# Tuning an antibody against a HicB family protein

The target is a HicB family protein from Chloroherpeton thalassium.

Target sequence, whose residues carry no prefix below: MIPSLFFNKTYIIMKLIIEKDGEGYLAKIEGHENLFAFAYSEKEAIIELKNVVEMIMDYHLEQINEERIIRNRLISTVEKYAVQV

Starting antibody Fv, with heavy (H:) and light (L:) chains each numbered sequentially: VH: QVQLQESGPGLVKPSETLSLTCTVSGGSISRRYADWGWIRQPPGKGLEWIGSIDASGSTNYNPSLKSRVTISVDTSKNQFSLKMNSMTAADTAVYYCARENTFYSGGSYFALGNMLDYWGQGTLVTVSS VL: QSALTQPPSVSGAPGQRVAISCTGSSANTGRYGAVHWYQQLPRTAPKLLIYGASIRPSGVPDRFSGSQSGTSASLVITGLQPEDEADYFCQSYDYSSGVVVFGTGTKVTVL

Predicted starting complex, target first:
Amino acid sequence: MIPSLFFNKTYIIMKLIIEKDGEGYLAKIEGHENLFAFAYSEKEAIIELKNVVEMIMDYHLEQINEERIIRNRLISTVEKYAVQV
Amino acid sequence: QVQLQESGPGLVKPSETLSLTCTVSGGSISRRYADWGWIRQPPGKGLEWIGSIDASGSTNYNPSLKSRVTISVDTSKNQFSLKMNSMTAADTAVYYCARENTFYSGGSYFALGNMLDYWGQGTLVTVSS
Amino acid sequence: QSALTQPPSVSGAPGQRVAISCTGSSANTGRYGAVHWYQQLPRTAPKLLIYGASIRPSGVPDRFSGSQSGTSASLVITGLQPEDEADYFCQSYDYSSGVVVFGTGTKVTVL
């Protein structure tokens, strides 16, 4: 029900963490274990994290749109029933 | 909403080729960050991923099945298909198609990998003489 | 390559807590990839239950929760109900080969 990601209309301050990981770097968002990316430079790790966040945002927007379509169909059905009665 | 439906014969003779088609409705097979997968489940057993294809025709296959599997896509029909050669009794299973959401880019490692959010109802394929 | 290891079965009475483990190797699971979970009710297709280790899709009750540490993931069901009797599968992704890997499956029995 409630999104665990920061896709609402209010912004959330997110802390970016960059850690050395083997011969490269792990970029992640504090408190969001599913938001991370790895690369062999800090800059590239941040870029990959941005891409991951963008993909997750696109998925959540798709899910929100599917729920809106379902809601609109329900409202339309109720309106059509009220007219027919 | 996205729906997937498997179609094809439920009975295949030993040594022959299985051919299944998955029809996607309520969404586009060309959806960005999507792969289209085939999974099977022998009766009373676990899930085995067969392989996947994206809208461009790029495929990935389970290495244990790769030598006899071909997955294809037809974007104009919003469909993708499975062919599996040299069927045996061990291939008797329910076959599912599914949408795989990708959560990665072209980097070295990825956060979420592929996640399968929409599945077909499944079709039982029996290999029997 | 190799399947993720799950216990074959777990059981609990209504209202109890059950946990299902999912264990892979650093090569297959957990290092940089999240584990996903599927519920398969009897004679039905699997349904996505948890993705990204811990995210519940819309419509999944909050008594289902997931976590991941290292090469192990866990699905927890609290307040166990009769309709939770199903098979549960974890799944990971091997980045180097593009291979989807399923767990061996766990049957949850409600006593």

All structures and binding effects here are computed, and none has been measured.

## Step 1

H:R31H + H:G106H + L:R31H + L:S58H decreases predicted affinity. In the template, meaning the best design so far, H:R31 in CDR-H1 and L:R31 in CDR-L1 form salt bridges with E62 and D21. L:S58 hydrogen-bonds to E67, while H:G106 only grazes E48. Histidine is shorter than arginine and mostly uncharged, so it may not sustain those bridges, though the variant has no reliable pose to check.

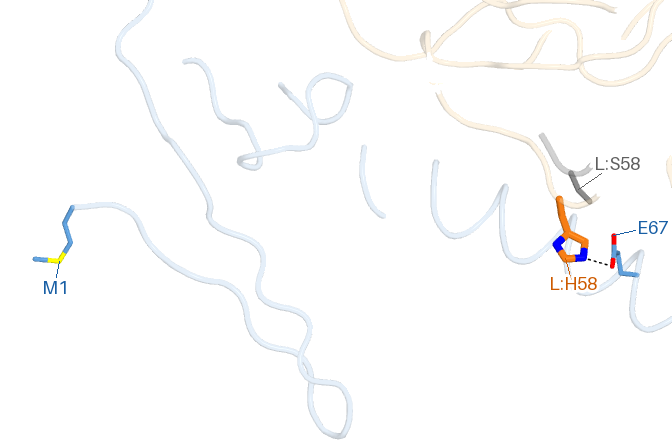
L:S58H near M1 and E67, with the old side chain in gray, the new one in orange and target residues in blue. Only one of the repeated predictions is pictured each time, with dashes for its possible hydrogen bonds; the description keeps to bonds found in a majority of the models.

## Step 2

The calculation disfavors H:S105F + L:S54Y + L:S58R. H:S105 in CDR-H3 hydrogen-bonds to E48 and rests against N51, and phenylalanine has no hydroxyl for that bond. In CDR-L2, L:S54 has no lasting contact and L:S58 bonds to E67. Three large side chains may crowd the interface, but the binding mode becomes too uncertain to tell.

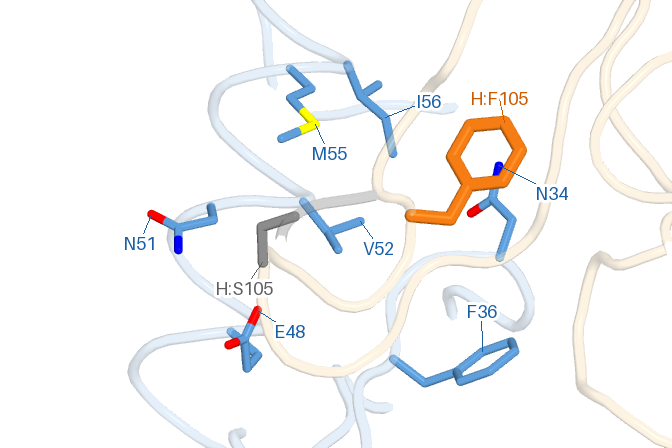
H:S105F laid onto the template's pose, near E48, N51, V52 and M55.

## Step 3

H:F103W + H:A111V + H:D117G is predicted to be neutral, so the template stays. Tryptophan trades the phenylalanine's contacts with M55, I56 and Y59 for N51, and valine lies against F36 as alanine did. Glycine gives up the hydrogen bond and packing with Y59, but also removes a negative charge near E62. Gains and losses may cancel.

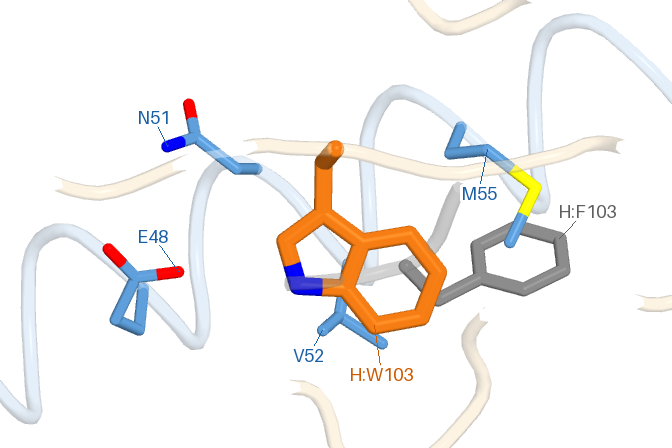
H:F103W with the old binder laid onto the new pose, near E48, N51, V52 and M55.

## Step 4

With H:F103Y + H:A111Y + L:Y32N, predicted affinity falls sharply and no dependable pose emerges. L:Y32 normally hydrogen-bonds to D21 while its ring lies on L26, F36 and F38, a surface asparagine is probably too small to cover. Tyrosine may also be too bulky for H:A111's place against F36, or too polar for H:F103's hydrophobic neighbors.

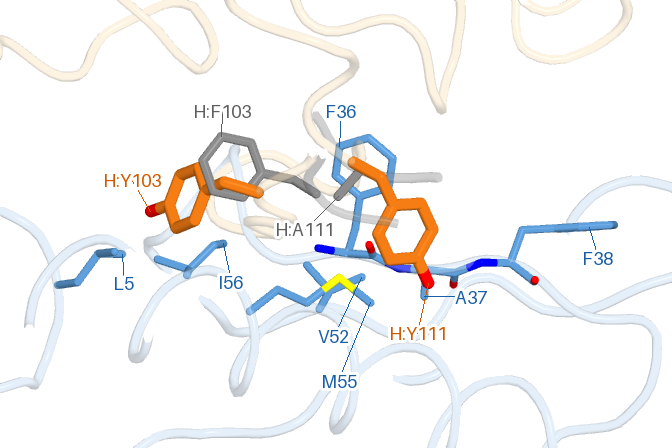
H:A111Y + H:F103Y laid onto the template's pose, near F36, F38, M55 and I56.

## Step 5

H:Y109F + L:Y32R is predicted to be deleterious. Both tyrosines contact F38 in the template. The heavy-chain change removes just a hydroxyl, while the light-chain change puts a flexible, charged side chain over a hydrophobic patch. Arginine could in principle pair with D21, but the model cannot place this variant with confidence.

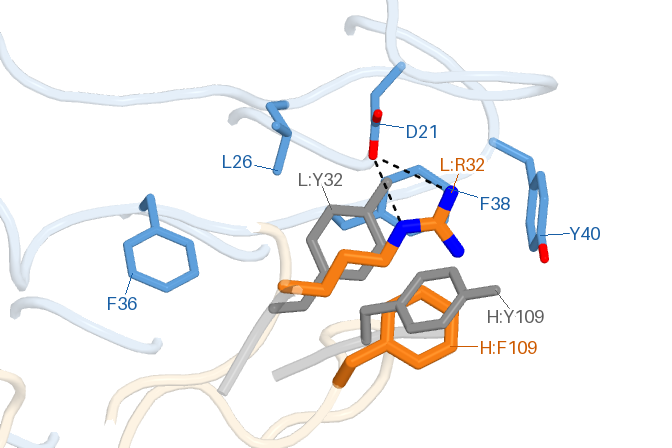
L:Y32R + H:Y109F near D21, L26, F36 and F38.

## Step 6

H:S105T + H:Y118L + L:G33A is predicted to destabilize the complex severely, leaving its arrangement unresolved. Threonine keeps the hydroxyl that H:S105 offers E48, H:Y118 only brushes Q63 and E66, and L:G33 has no steady partner. These contacts do not explain so large a loss; altered loop shapes are one possibility.

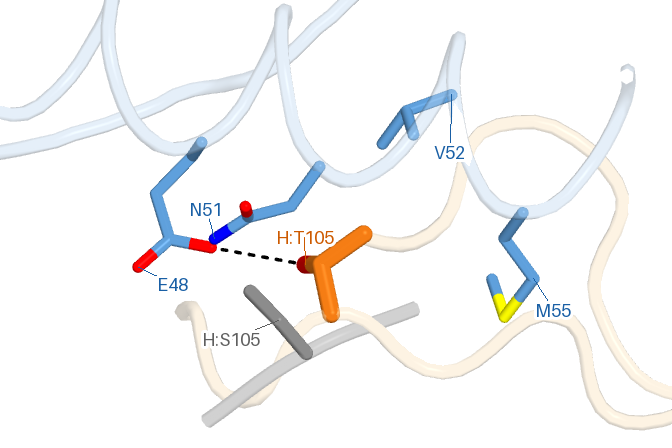
H:S105T near E48, N51, V52 and M55.

## Step 7

The calculation strongly disfavors H:Y109H + L:R31K + L:Y51L and finds no trustworthy pose. Lysine keeps the charge facing D21, though with different geometry, and histidine offers F38 a smaller, more polar ring. The framework residue L:Y51 packs against Y59 and hydrogen-bonds to H60, and leucine cannot make that bond. Any of the three could contribute.

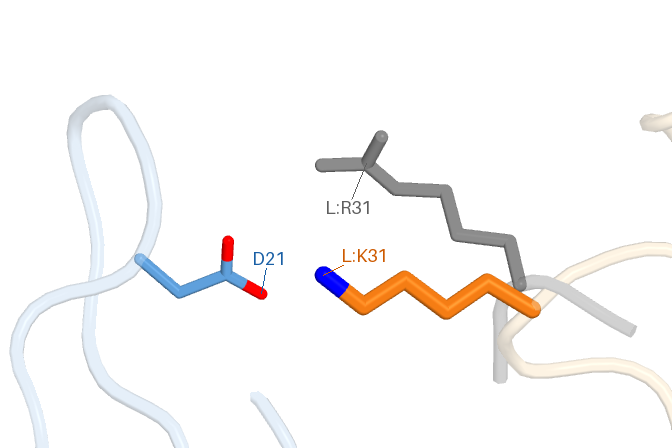
L:R31K beside D21.

## Step 8

Predicted affinity decreases with H:Y33F + H:Y109F + L:Y32F + L:S54R. The rings that meet M55, F38 and the L26 patch all remain, but their hydroxyls go, including the one L:Y32 offers D21. That loss could matter, as could the bulky arginine in CDR-L2. The pose is too doubtful to decide.

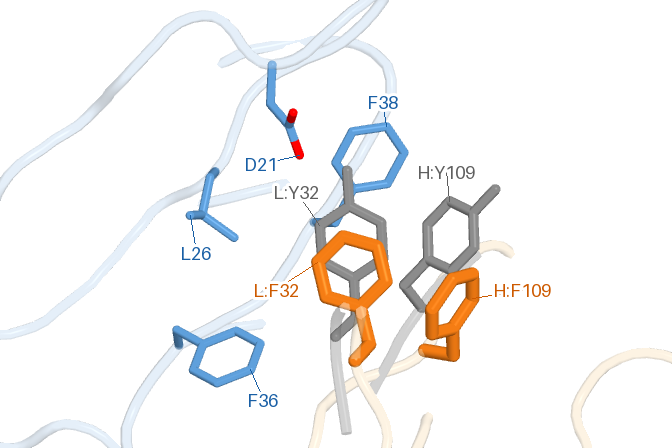
L:Y32F + H:Y109F near D21, L26, F36 and F38.

## Step 9

H:T102S + H:F110N increases predicted affinity and becomes the new template. H:S102 skims M55 just as threonine did. H:F110 made only glancing contact with F36, whereas the smaller asparagine sits against V52 on the target's helix.

Elsewhere, H:Y33 gains a hydrogen bond to N51 and H:R32 settles against E54, while H:N101's packing and H:D117's hydrogen bond with Y59 disappear. Shedding an underused ring may let CDR-H3 reseat itself, though the two changes are not tested apart.

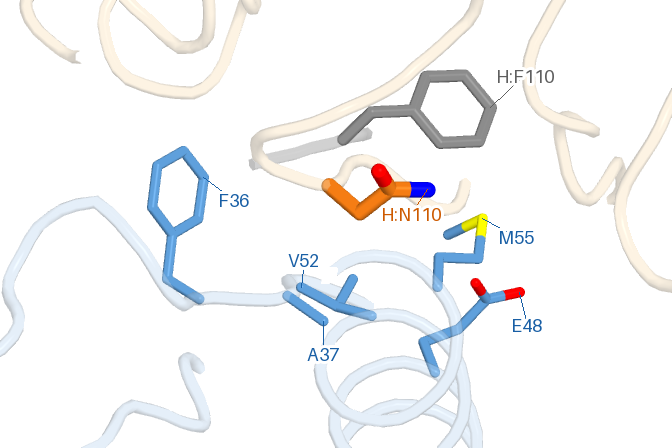
H:F110N near F36, A37, E48, V52 and M55.

## Step 10

H:F103S + H:D117P + L:I55L is predicted to be beneficial, and all three changes carry forward. H:F103 has no consistent contact in the current template, and neither does its replacement. Proline keeps the packing on Y59 without holding a negative charge near E62, and leucine meets N34 as isoleucine did.

H:N110 gains a hydrogen bond to E48, L:L48 reaches Y59, and H:Y118 loses its bond to Q63 but leans on E66. Less repulsion and a better-seated loop are plausible reasons, with neither isolated.

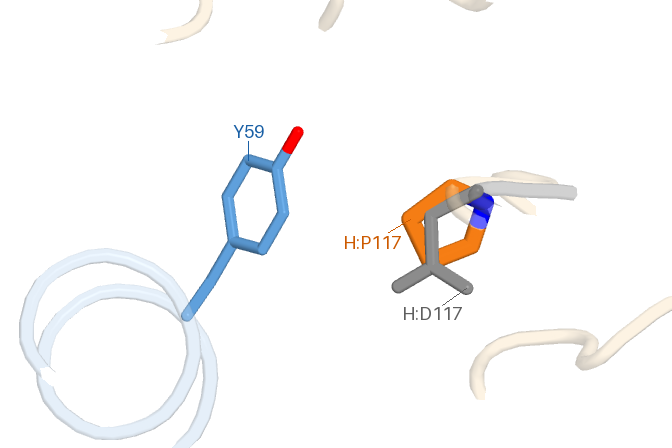
H:D117P beside Y59.

## Step 11

H:R31N + H:S108D + H:Y109T brings a large drop in predicted affinity, with no credible pose. Asparagine cannot keep the salt bridge to E62. Aspartate replaces a serine lying against A39 and brings negative charge toward an acidic area. Threonine could retain H:Y109's backbone hydrogen bond with F38, but lacks the ring that packs there.

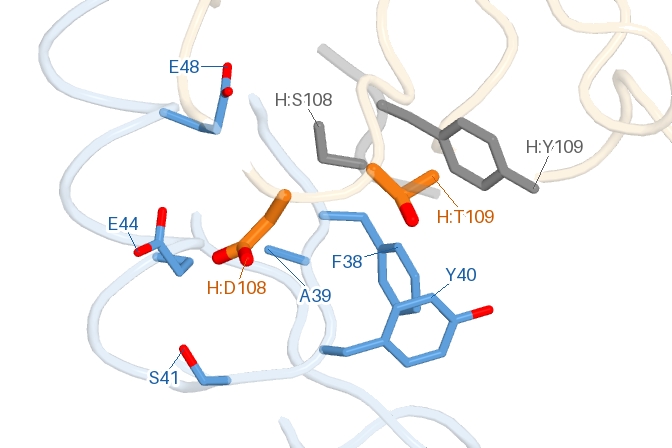
H:S108D + H:Y109T laid onto the template's pose, near F38, A39, E44 and E48.

## Step 12

Predicted affinity is essentially unchanged by H:G106S + H:L112A + L:G52T + L:L55F, and the template stands. L:F55 extends from N34 to I2, L35 and I56, while L:T52 keeps its backbone bond to N34 and adds packing. H:A112 still touches M55 and I56 with a smaller side chain. H:S106 loses glycine's faint contact with Y40, and L:Y51 leaves I56. Wider contact in CDR-L2 may simply offset these losses.

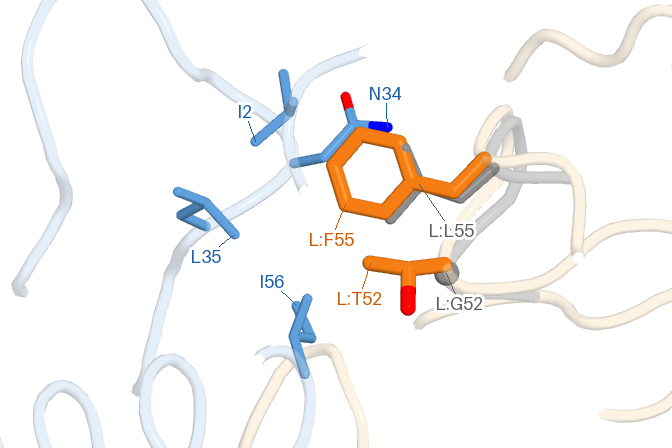
L:L55F + L:G52T near I2, N34, L35 and I56.

## Step 13

H:Y33F + H:G113K comes out neutral in the calculation and is not kept. Phenylalanine preserves the packing on N51, E54 and M55 but loses the hydrogen bonds to N51 and E54. Position H:113 stays clear of the target. New backbone bonds from H:Y104 and H:S105 to E48 may compensate, or the ring may matter more than its hydroxyl.

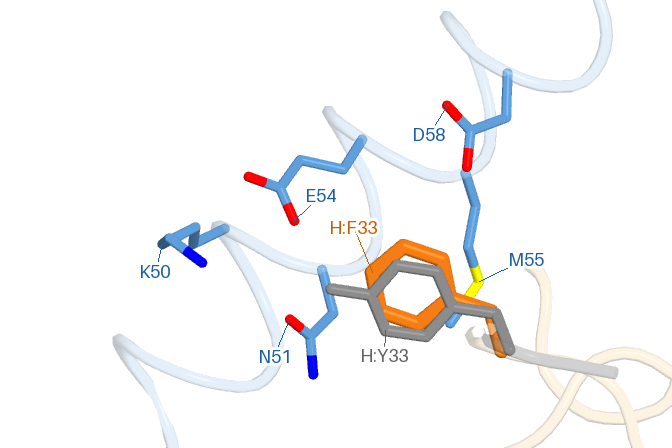
H:Y33F near N51, E54 and M55.

## Step 14

H:S108R + H:P117W + L:G52E + L:P57I is predicted to be highly deleterious. Arginine gives up serine's fit against A39, only grazing F38, A39 and E48. H:W117 and L:I57 still meet Y59, and L:E52 keeps the backbone bond to N34 while packing against it. However, H:M115 loses Y59, H:R32 comes away from E54, and H:Y118 shifts from E66 to Q63. Added bulk and the loss of two rigid prolines may unsettle the loops.

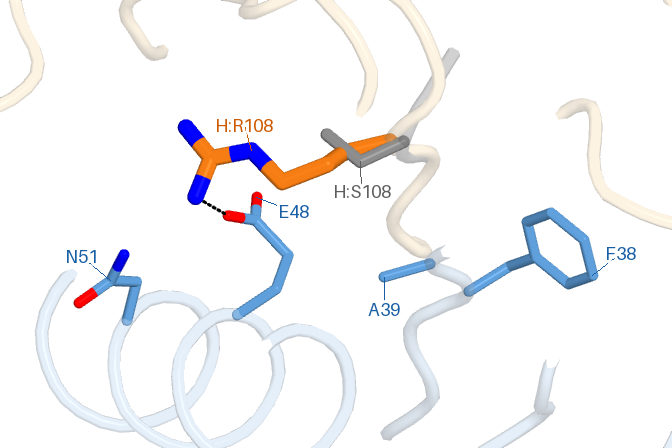
H:S108R near F38, A39, E48 and N51.

## Step 15

H:A111S + H:P117D leaves predicted affinity about level, so the template is unchanged. Serine keeps alanine's backbone bond and packing with F36 and adds hydrogen bonds to the backbone of N34 and F36. H:S103 also finds E48. Aspartate still contacts Y59 but restores the like charge near E62, which may cancel those gains.

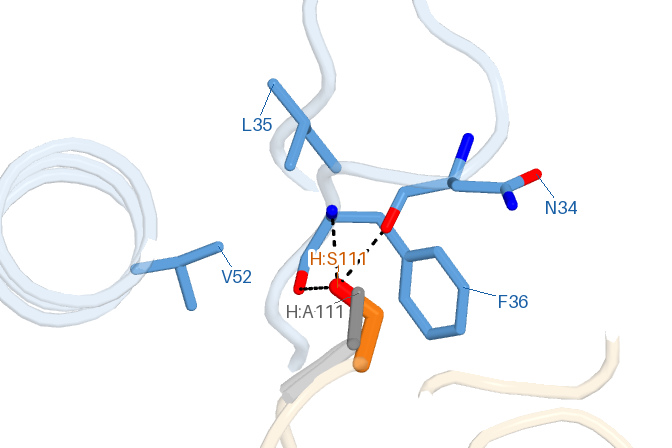
H:A111S near N34, L35, F36 and V52.

## Step 16

The calculation favors H:N101Y + H:Y104P + H:A111S + H:G113K, which becomes the template. Where asparagine touched only M55, H:Y101 spans M55 and Y59 and hydrogen-bonds to E62 and the backbone of Y59. Its ring and hydroxyl suit a helix face that mixes hydrophobic and acidic residues. H:S111 again bonds to the backbone of N34 and F36, and H:S103 to E48.

H:P104 gives up tyrosine's packing on E48 and just brushes N51, while H:K113 has no regular partner. Since H:A111S and H:G113K each appeared in neutral variants, H:N101Y is an attractive explanation, but the proline or the combination could also be responsible.

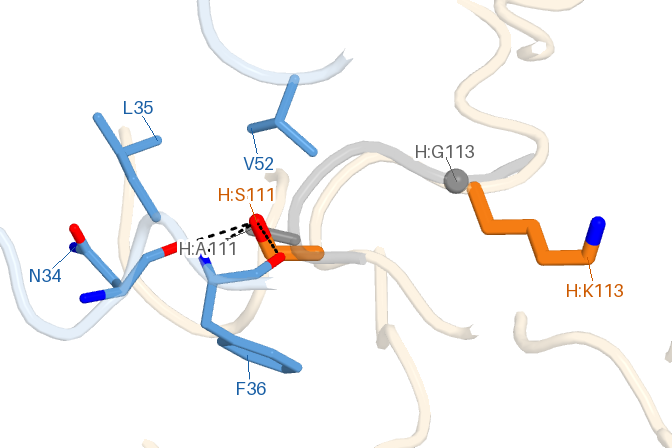
H:A111S + H:G113K, with N34, L35, F36 and V52.

## Step 17

H:R31T + L:G52Y + L:S54V is predicted to destabilize the complex. Threonine loses both the salt bridge and the packing with E62. Valine touches N34 but cannot keep the hydrogen bond L:S54 now makes there, and L:S58 lets go of Q63 and E67. L:Y52 adds packing on N34 and F36, apparently too little to repay the lost polar contacts.

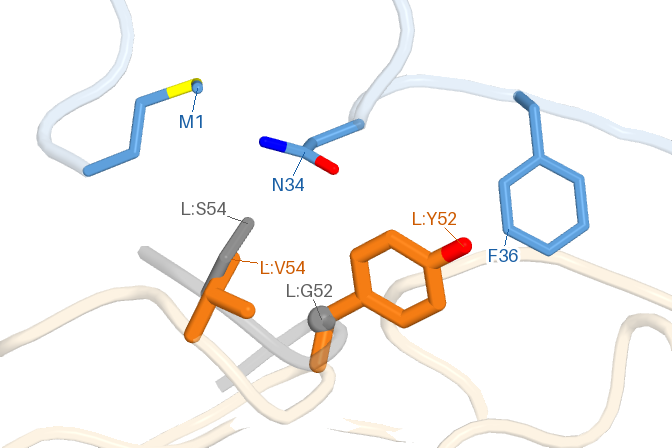
L:G52Y + L:S54V near M1, N34 and F36.

## Step 18

L:T29I + L:G33T has no clear effect on predicted affinity and is not adopted. Position L:29 remains away from the target, while L:T33 comes lightly up to F36. L:A34 gains packing on F36 and L:G52 a backbone bond to N34, but L:Y51 loses its bond to H60. The exchange seems roughly even.

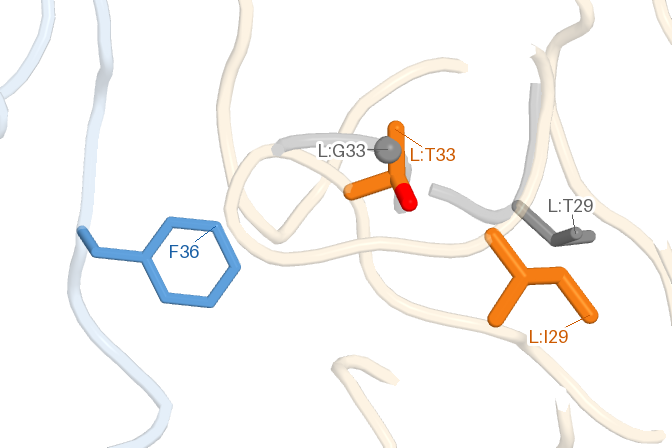
L:G33T + L:T29I, with F36.

## What this target wants

The best design is the template from step 16, with a confidently modelled interface and much higher predicted affinity than the start. It carries H:N101Y + H:T102S + H:F103S + H:Y104P + H:F110N + H:A111S + H:G113K + H:D117P + L:I55L.

Final sequence: VH: QVQLQESGPGLVKPSETLSLTCTVSGGSISRRYADWGWIRQPPGKGLEWIGSIDASGSTNYNPSLKSRVTISVDTSKNQFSLKMNSMTAADTAVYYCAREYSSPSGGSYNSLKNMLPYWGQGTLVTVSS VL: QSALTQPPSVSGAPGQRVAISCTGSSANTGRYGAVHWYQQLPRTAPKLLIYGASLRPSGVPDRFSGSQSGTSASLVITGLQPEDEADYFCQSYDYSSGVVVFGTGTKVTVL

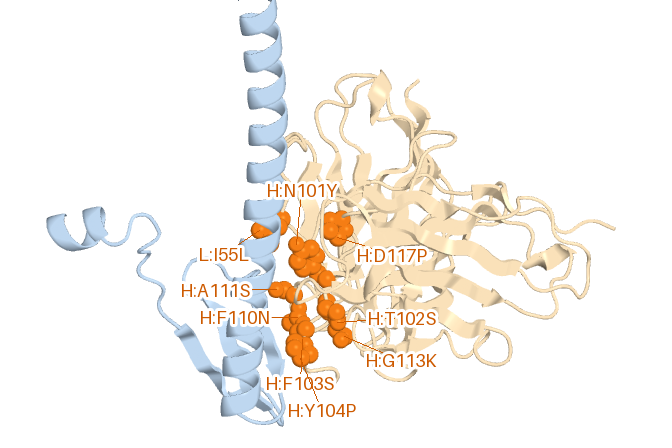
The final complex, with the target in pale blue, the binder in pale orange and side chains that differ from the start as orange spheres.

Along the target's helix, the predictions favor rings and hydrophobic side chains: H:Y33, H:Y101 and H:L112 over M55, and H:Y101, H:M115, H:P117, H:Y118 and L:Y51 around Y59. Arginines at H:31, H:32 and H:99 complement E54, D58 and E62, and L:R31 pairs with D21.

Along the strand, they favor tyrosines at H:109 and L:32 against F38, with H:Y109 and a small H:S111 bonding to the target's backbone. Compact polar residues suit the remaining sites: H:S103 and H:N110 at E48, L:S54 at N34 and L:S58 at E67.

Every variant that replaces H:R31, L:R31, H:Y109, L:Y32 or L:Y51 is disfavored, as is every one that enlarges the serines at H:105, H:108, L:54 or L:58. Those changes always come in groups, so individual blame is uncertain. Still, the predictions favor leaving these positions alone, avoiding negative charge beside E62, and looking for gains within CDR-H3.